User: My starting design is a nanobody against precorrin-2 dehydrogenase from Prevotellaceae. How does it sit on the target?

Target sequence, possibly one domain of the enzyme: MEYLPISIRISDARILIVGGGKVATHKAQILHRFTDKATVIAKEISDEIKALPFTTIERPFREKDLDGINLLFVVTGDHELNHQIKDLASKRGILTSVCDDPAACDFISPAIYRQDNLTIAVGSDSRDVKRSIRVRNRIQQAIENGELDIE

Starting nanobody: QVQLQESGGGSVQAGGSLKLSCAASGRNFSDYDMGWFRQAPGQDREFVATIYWSDVTKYADSVKGRFTISRDNAKNTGYLQMNSLKPEDTAVYYCAANRNGNLTDADDVVYWGQGTQVTVSS

A model of the two together, with the target as the first chain:
């Protein structure tokens, strides 16, 4: 599976996260470094997510929750539900990431280092996520220790 | 050079308390997530607690209600207050930091401290 690295403008995007557990919390924390605007829907939403400036709706997902959504993260603990939500999102043409099914993802999250408006992203087409993280960590350390000049 | 230095470890009886400190140097860490992992002999490092750059906190289930993570950005220092300690809490405790990763996963940690031993006697 091949991926084209791009930057998507999210200033006016309607972003939805379906899920409220550990994986959803991780995605929400990363997203919050880029925007204060997103909605989280799940039966149970972690206190960590509720502390973010995102809109939280504590109830089961409903198909109409996809109305007007541009970008979707499906991060429930239920593989079958995740697949069902992906199928509904695909019919609407919504760009969707699915946490437990890399083959169902329309986009992947690289390992990210961000300083101000500079972003360095390390991807491996989801084939070696641990390598992407190790490389991102090495680059970050080199920059922050003054071994790599990015000025 | 970016460094994390733990202190405050030691030996304590079950039910006792300890406060760990993690002094960061080489950079301002106010926009970092800071956290604690621990490692008992023969086991992998396990997540204990994190305080996100936004001051949101997260705890492992095994320590909820007993441990409190905090930070003082003016001193560039994080803290772990450990109350109601149990023999199962015996481990080397490591301070951890990152900006753009999952600080509940050891693989995402960019900076580790050297570790401080905590021993809880029954």
């Amino acid at each position: 599976m091949e991926y084209l690295p791009i930057s998507i403008r999210i200033s006016d995007a309607r972003i939805l996260i379906v899920g409220g557990g550990k994986v959803a919390t991780h995605k929400a924390q990363i997203l919050h470094r880029f925007t204060d605007k997103a909605t989280v829907i799940a039966k149970e939403i972690s206190d960590e997510i509720k502390a973010l400036p995102f809109t939280t709706i504590e109830r089961p997902f409903r198909e109409k929750d996809l109305d007007g959504i541009n970008l979707l993260f499906v991060v429930t603990g239920d593989h079958e539900l995740n697949h069902q939500i992906k199928d509904l999102a695909s019919k609407r043409g919504i760009l969707t990431s699915v946490c437990d099914d890399p083959a169902a993802c329309d986009f992947i999250s690289p390992a990210i280092y961000r300083q101000d408006n500079l972003t360095i992203a390390v991807g491996s087409d989801s084939r070696d996520v641990k390598r992407s993280i190790r490389v991102r960590n090495r680059i970050q350390q080199a920059i922050e220790n003054g071994e790599l000049d990015i000025e | 050079q970016v460094q994390l230095q733990e202190s405050g470890g030691g030996s304590v009886q079950a039910g006792g308390s300890l406060k760990l400190s993690c002094a960061a140097s080489g950079r301002n860490f106010s926009d970092y997530d800071m956290g604690w992992f621990r490692q008992a002999p023969g086991q992998d490092r396990e997540f204990v607690a994190t305080i996100y750059w936004s001051d949101v906190t997260k705890y492992a289930d095994s320590v909820k209600g007993r441990f409190t993570i905090s930070r003082d950005n003016a001193k560039n220092t994080g803290y772990l207050q450990m109350n109601s300690l149990k023999p199962e809490d015996t481990a080397v405790y490591y301070c951890a930091a990152n900006r753009n990763g999952n600080l509940t996963d050891a693989d995402d940690v960019v900076y580790w401290g050297q570790g401080t031993q905590v021993t809880v006697s029954s």

Expert: All structures and binding outcomes here are computed, and none comes from an experiment. Numbering runs sequentially along each chain, without an antibody scheme.

The binder's CDR3 loop lies along the target helix spanning Lys130 to Asn145, and also reaches target His26, Arg33 and the strand from Ile112 to Arg114. CDR2 rests against target Gln29, His32, Arg33, Glu48 and Ala51, while CDR1 meets target Arg33 and Glu144. The binder's first two residues hydrogen-bond to target Asn145. This design is the first template, meaning the best so far, on which each mutant is built and against which it is judged.

User: Binder Gly101 only grazes target His26 and Arg136. What happens on mutating glycine 101 to phenylalanine?

Expert: Computed binding goes down. The mutant has no reliable placement on the target, so its contacts are unknown. A bulky ring may not fit here, or the loop may need glycine's flexibility.

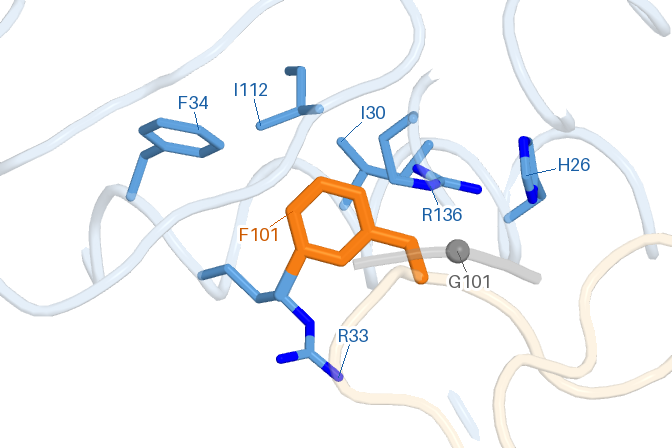
Glycine 101 to phenylalanine near target His26, Arg33 and Arg136, with the old residue gray, the new one orange and target residues blue. Dashes in these pictures mark polar contacts in a single prediction; the text counts only contacts that most of the models share.

User: Binder Asn102 rests against target His26. What about asparagine 102 to arginine?

Expert: This mutant is expected to be a weaker binder, and its pose is uncertain. A long, positive side chain plausibly fits against the histidine less well than a compact, neutral amide.

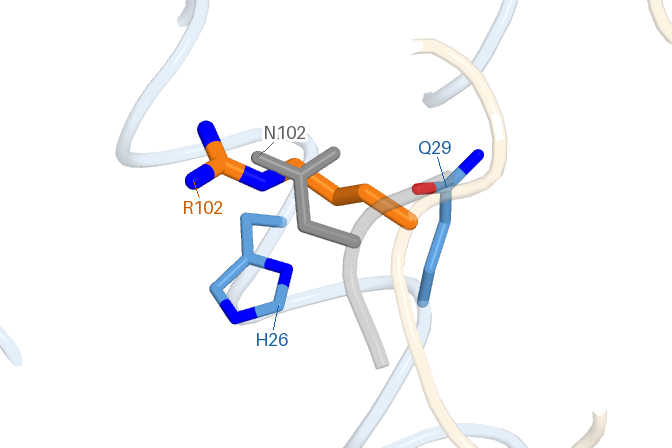
Asparagine 102 to arginine, beside target His26 and Gln29.

User: Binder Val110 lies against target Asn137, Gln140 and Gln141, with a backbone hydrogen bond to the last. How does valine 110 to proline fare?

Expert: It is far less likely to bind, by the model, and no dependable pose emerges. Proline lacks a backbone NH and restricts the chain, so it may disrupt both the hydrogen bonding and the fit against this helix.

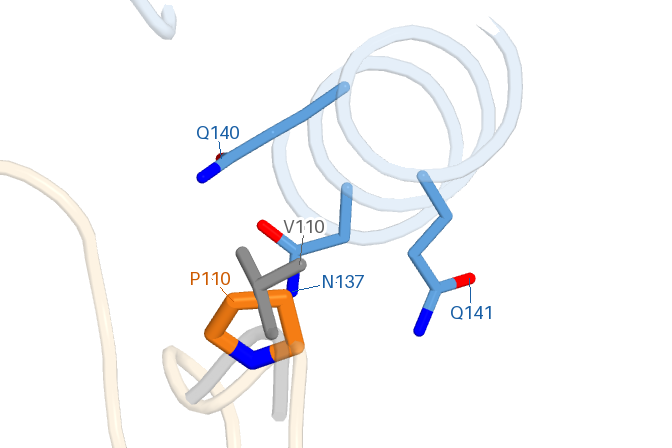
Valine 110 to proline, with target Asn137, Gln140 and Gln141.

User: Binder Asp108 touches target Ile133 and forms a salt bridge with target Arg136. What does aspartate 108 to glutamine do?

Expert: Computed binding goes up, and this mutant becomes the template. Gln108 hydrogen-bonds to target Arg136 in place of the salt bridge. A neutral amide may be cheaper to bury beside an isoleucine while still satisfying the arginine.

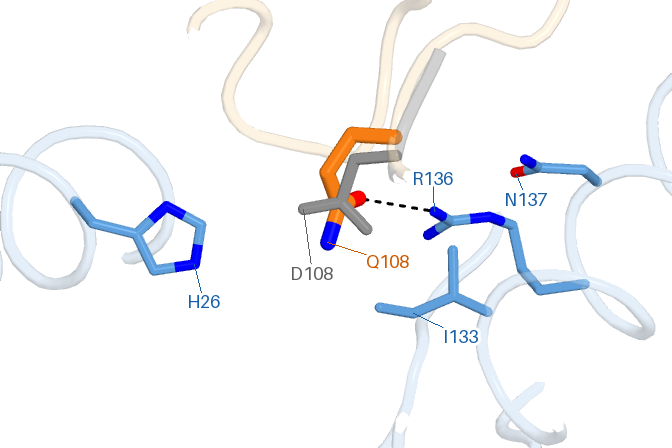
Aspartate 108 to glutamine, among target His26, Ile133, Arg136 and Asn137.

User: In CDR2, Val56 sits against target Glu48 and Ala51. What follows from valine 56 to asparagine?

Expert: The mutant is expected to be a much weaker binder. It cannot be placed with confidence, but the likely cost is replacing a snug nonpolar contact with an amide that prefers water.

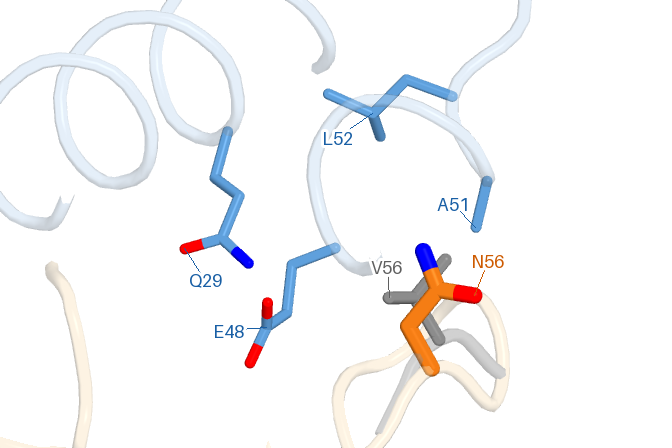
Valine 56 to asparagine, near target Gln29, Glu48, Ala51 and Leu52.

User: Binder Asp107 makes a salt bridge with target Lys130 and a backbone hydrogen bond to target Asn137. What about aspartate 107 to asparagine?

Expert: By the model, it is less likely to bind. The backbone bond survives and binder Asn98 gains a hydrogen bond to target Gln140, but the salt bridge disappears. Since the shape hardly changes, the negative charge probably matters.

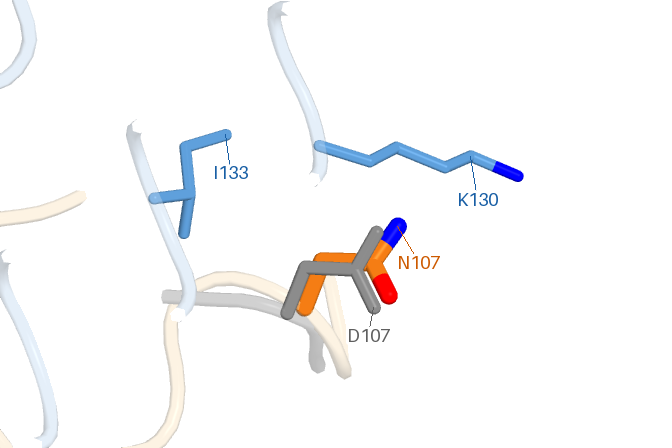
Aspartate 107 to asparagine, with target Lys130 and Ile133.

User: Tyr52 in CDR2 leans on target Gln29. How does tyrosine 52 to phenylalanine compare?

Expert: Computed binding is about the same, so the template keeps tyrosine. Phe52 still meets target Gln29 and also touches target Glu48, suggesting that the ring does most of the work in this template.

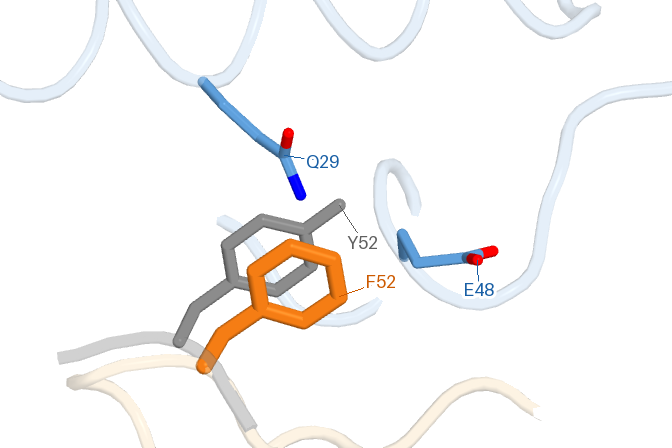
Tyrosine 52 to phenylalanine, beside target Gln29 and Glu48.

User: Back at the binder valine that contacts target Glu48 and Ala51, what does valine 56 to threonine do?

Expert: Computed binding goes down. Thr56 only brushes target Gln29, Glu48 and Ala51. Binder Gln1 also loses its contacts with target Asn145, and binder Lys58 stops packing against target Glu48. Threonine is nearly valine's shape, so both polar replacements point to a preference for nonpolar surface here.

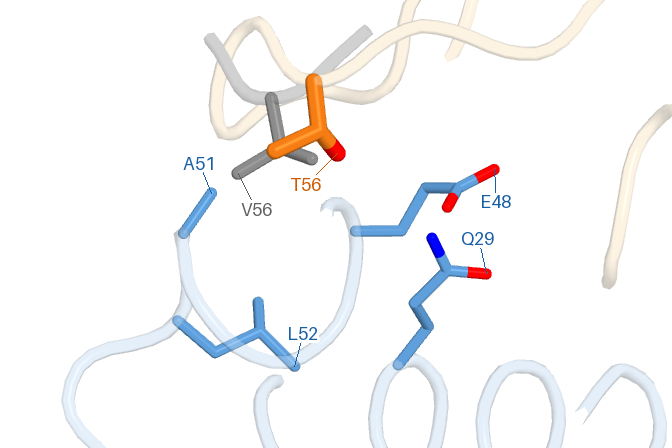
Valine 56 to threonine, near target Gln29, Glu48, Ala51 and Leu52.

User: The neighboring binder residue, Thr57, scarcely reaches target Glu48. And threonine 57 to arginine?

Expert: It is about as likely to bind, by the model, and is not carried forward. Arg57 has the same marginal contact and forms no salt bridge, probably because it points away from the interface.

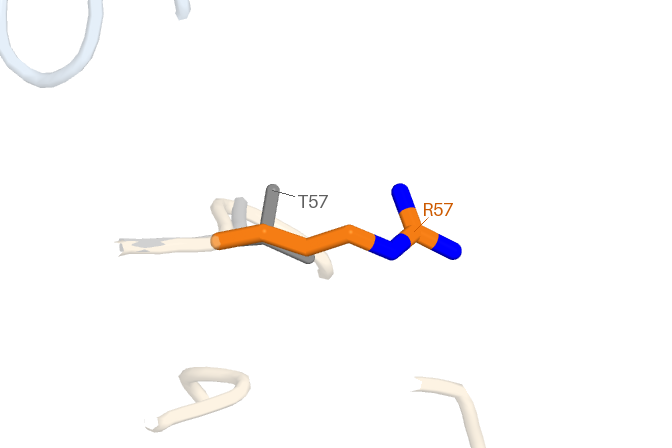
Threonine 57 to arginine, with no target residue close enough to draw.

User: Binder Asn100 nestles against target Ile112 and Tyr113. It hydrogen-bonds to the backbone of target Arg114 and, through its own backbone, to target Arg136. What about asparagine 100 to valine?

Expert: A weaker binder is expected, with no trustworthy pose. Valine might seem suited to those nonpolar neighbors, but its side chain cannot hydrogen-bond to the strand, and its branching may distort the loop.

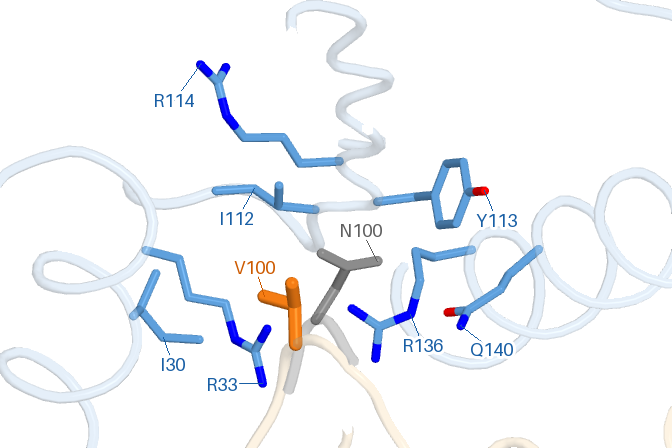
Asparagine 100 to valine, with target Ile112, Tyr113, Arg114 and Arg136.

User: Binder Arg99 makes a backbone hydrogen bond to target Arg33, whose positive charge lies near its own. In this template it also bonds to the backbone of target Arg114 and forms a salt bridge with target Glu144. What does arginine 99 to glutamate do?

Expert: Computed binding goes down sharply, and the pose is unresolved. Glutamate cannot donate the hydrogen bond to the strand, and its particular reach may put its charge awkwardly near target Glu144. Without a pose, that is conjecture and does not establish a rule about charge.

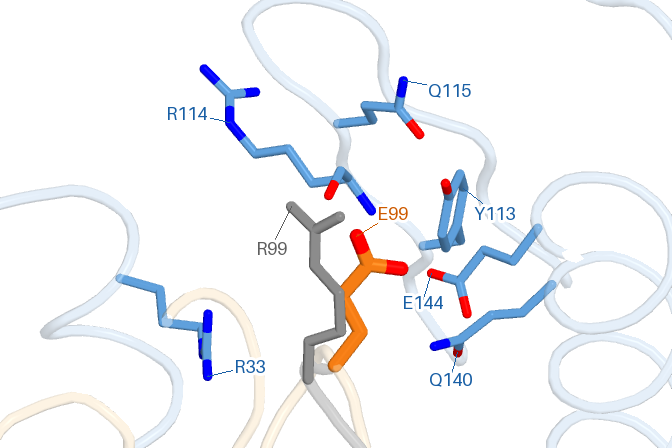
Arginine 99 to glutamate, laid onto the earlier design's pose near target Arg33, Arg114 and Glu144.

User: Lys58 in CDR2 lies against target Glu48 in a salt bridge. How does lysine 58 to histidine fare?

Expert: The mutant is expected to be a stronger binder, so His58 joins Gln108 in the template. The histidine hydrogen-bonds to target Glu48. Being shorter and stiffer than lysine, it may hold the same partner while giving up less freedom of movement.

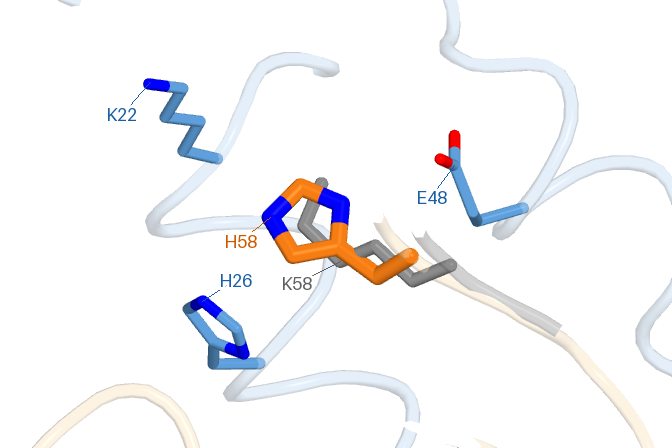
Lysine 58 to histidine, with target Lys22, His26 and Glu48.

User: Binder Arg99 now keeps its contacts with target Arg33 and Arg114, without the salt bridge. What about arginine 99 to aspartate?

Expert: Computed binding holds roughly level, and arginine stays. Asp99 keeps the backbone bond to target Arg33 and trades the strand bond for one to target Gln140, though it sits near the like charge of target Glu144. Binder Tyr32 also gains a bond to target Gln140. Binder Asn100 leaves target Ile112 and Tyr113, and rests against target Arg136 instead of hydrogen-bonding to it.

These gains and losses may cancel. An acid is therefore tolerated here, and the contrast with glutamate could reflect the shorter side chain or the changed template.

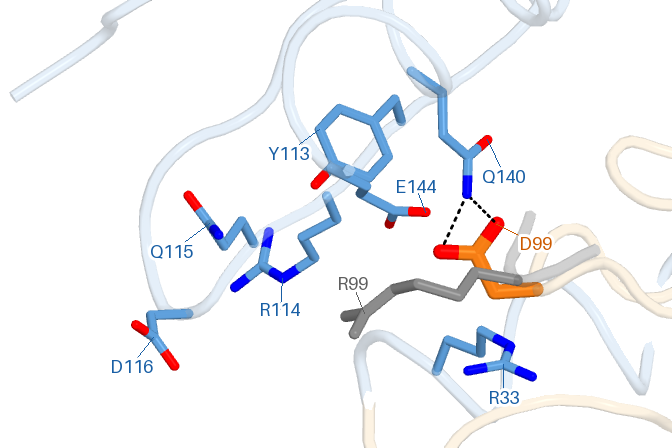
Arginine 99 to aspartate, among target Arg33, Arg114, Gln140 and Glu144.

User: Tyr111, at the end of CDR3, lies on target Gln141 and hydrogen-bonds to target Glu144. What happens with tyrosine 111 to leucine?

Expert: By the model, this mutant is much less likely to bind, and it finds no convincing position. Leucine has neither the flat ring nor the hydroxyl, and either loss could be responsible.

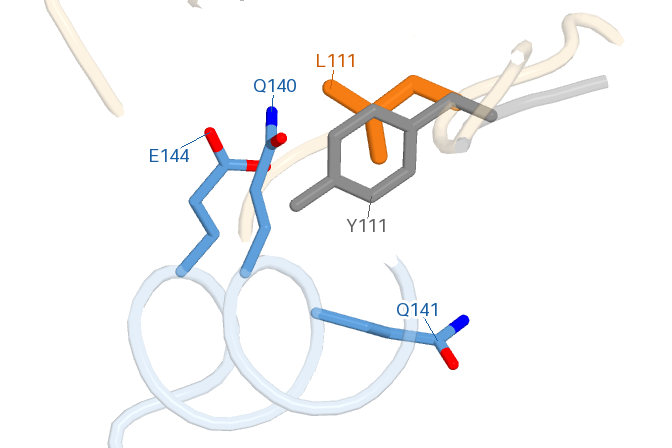
Tyrosine 111 to leucine, beside target Gln140, Gln141 and Glu144.

User: Binder Arg99 still bonds to target Arg33 and Arg114, with its charge close to the former. And arginine 99 to lysine?

Expert: Computed binding goes up, and Lys99 enters the template. Both hydrogen bonds remain, while the close approach of like charges disappears. Lysine is still positive, but its smaller tip probably reaches the strand while staying clearer of target Arg33.

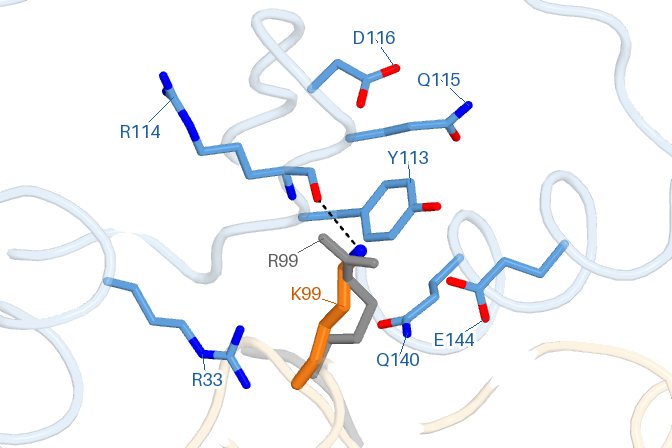
Arginine 99 to lysine, with target Arg33, Tyr113, Arg114 and Glu144.

User: Binder Asp107 pairs with target Lys130, and its backbone bonds to target Asn137. How does aspartate 107 to glutamate compare?

Expert: It is expected to bind about equally well, so aspartate remains. Glu107 keeps both interactions and adds packing against target Lys130, while binder His58 settles against target Glu48. Taken with the asparagine mutant, this suggests that charge matters more than length here.

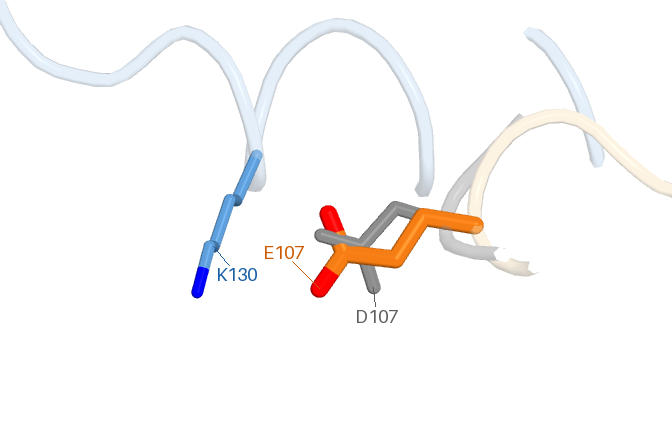
Aspartate 107 to glutamate, beside target Lys130.

User: Leu103 in CDR3 has no lasting contact with the target. What does leucine 103 to isoleucine do?

Expert: The mutant is more likely to bind, by the model, and becomes the template. Ile103 makes no consistent contact either, but neighboring binder Thr104 gains a hydrogen bond to target His26. The effect is presumably indirect, with branching nearer the backbone adjusting the loop's shape.

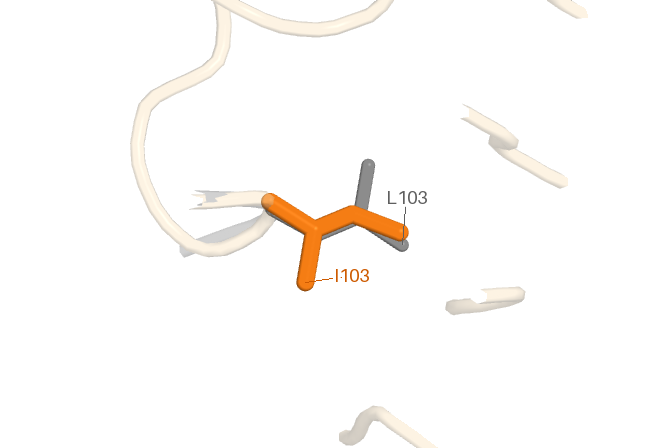
Leucine 103 to isoleucine, with no target residue near enough to show.

User: Binder Thr57 still just skims target Glu48. What about threonine 57 to serine?

Expert: Computed binding is essentially unchanged, and threonine stays. Ser57 has the same faint contact. As with arginine, the side chain here seems to contribute little.

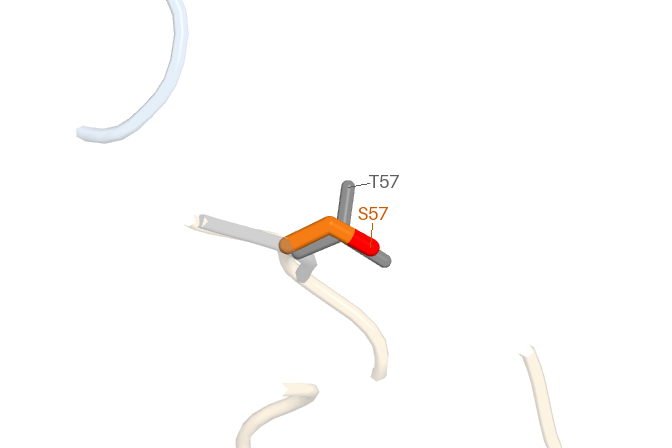
Threonine 57 to serine, with no target residue within drawing range.

User: Which design is best overall, and what does this target want from a binder?

Expert: The best combines aspartate 108 to glutamine, lysine 58 to histidine, arginine 99 to lysine and leucine 103 to isoleucine. It is expected to be a much stronger binder than the starting design, and its interface is predicted with confidence.

Its sequence: QVQLQESGGGSVQAGGSLKLSCAASGRNFSDYDMGWFRQAPGQDREFVATIYWSDVTHYADSVKGRFTISRDNAKNTGYLQMNSLKPEDTAVYYCAANKNGNITDADQVVYWGQGTQVTVSS

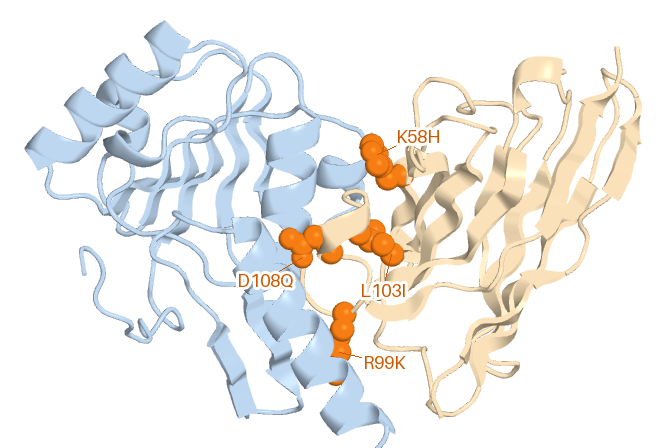
The whole final complex, with the target pale blue, the binder pale orange and side chains that differ from the start as orange spheres.

The predictions favor a CDR3 fitted closely to the target helix through binder Val110 and Tyr111, with a neutral amide at 108 facing target Arg136. They also favor an acid at binder 107, although its salt bridge is not evident in the final complex. Earlier in the loop, they prefer Lys99 and Asn100 bonding to the target strand, glycine at 101, a compact amide at 102 beside target His26, and isoleucine at 103, probably as support.

In CDR2, they favor an aromatic ring at 52, nonpolar valine at 56 and histidine at 58 facing target Glu48, while 57 is tolerant. Binder Asp33 and Trp53 also engage target Arg33, though no mutant tests them.

The changes to avoid, by the model, are bulk at binder 101 or 102, proline at 110, polar groups at 56, glutamate at 99, and aliphatic replacements at 100 or 111. Salt bridges need judging individually, since computed binding improves when hydrogen bonds replace them at binder 58 and 108.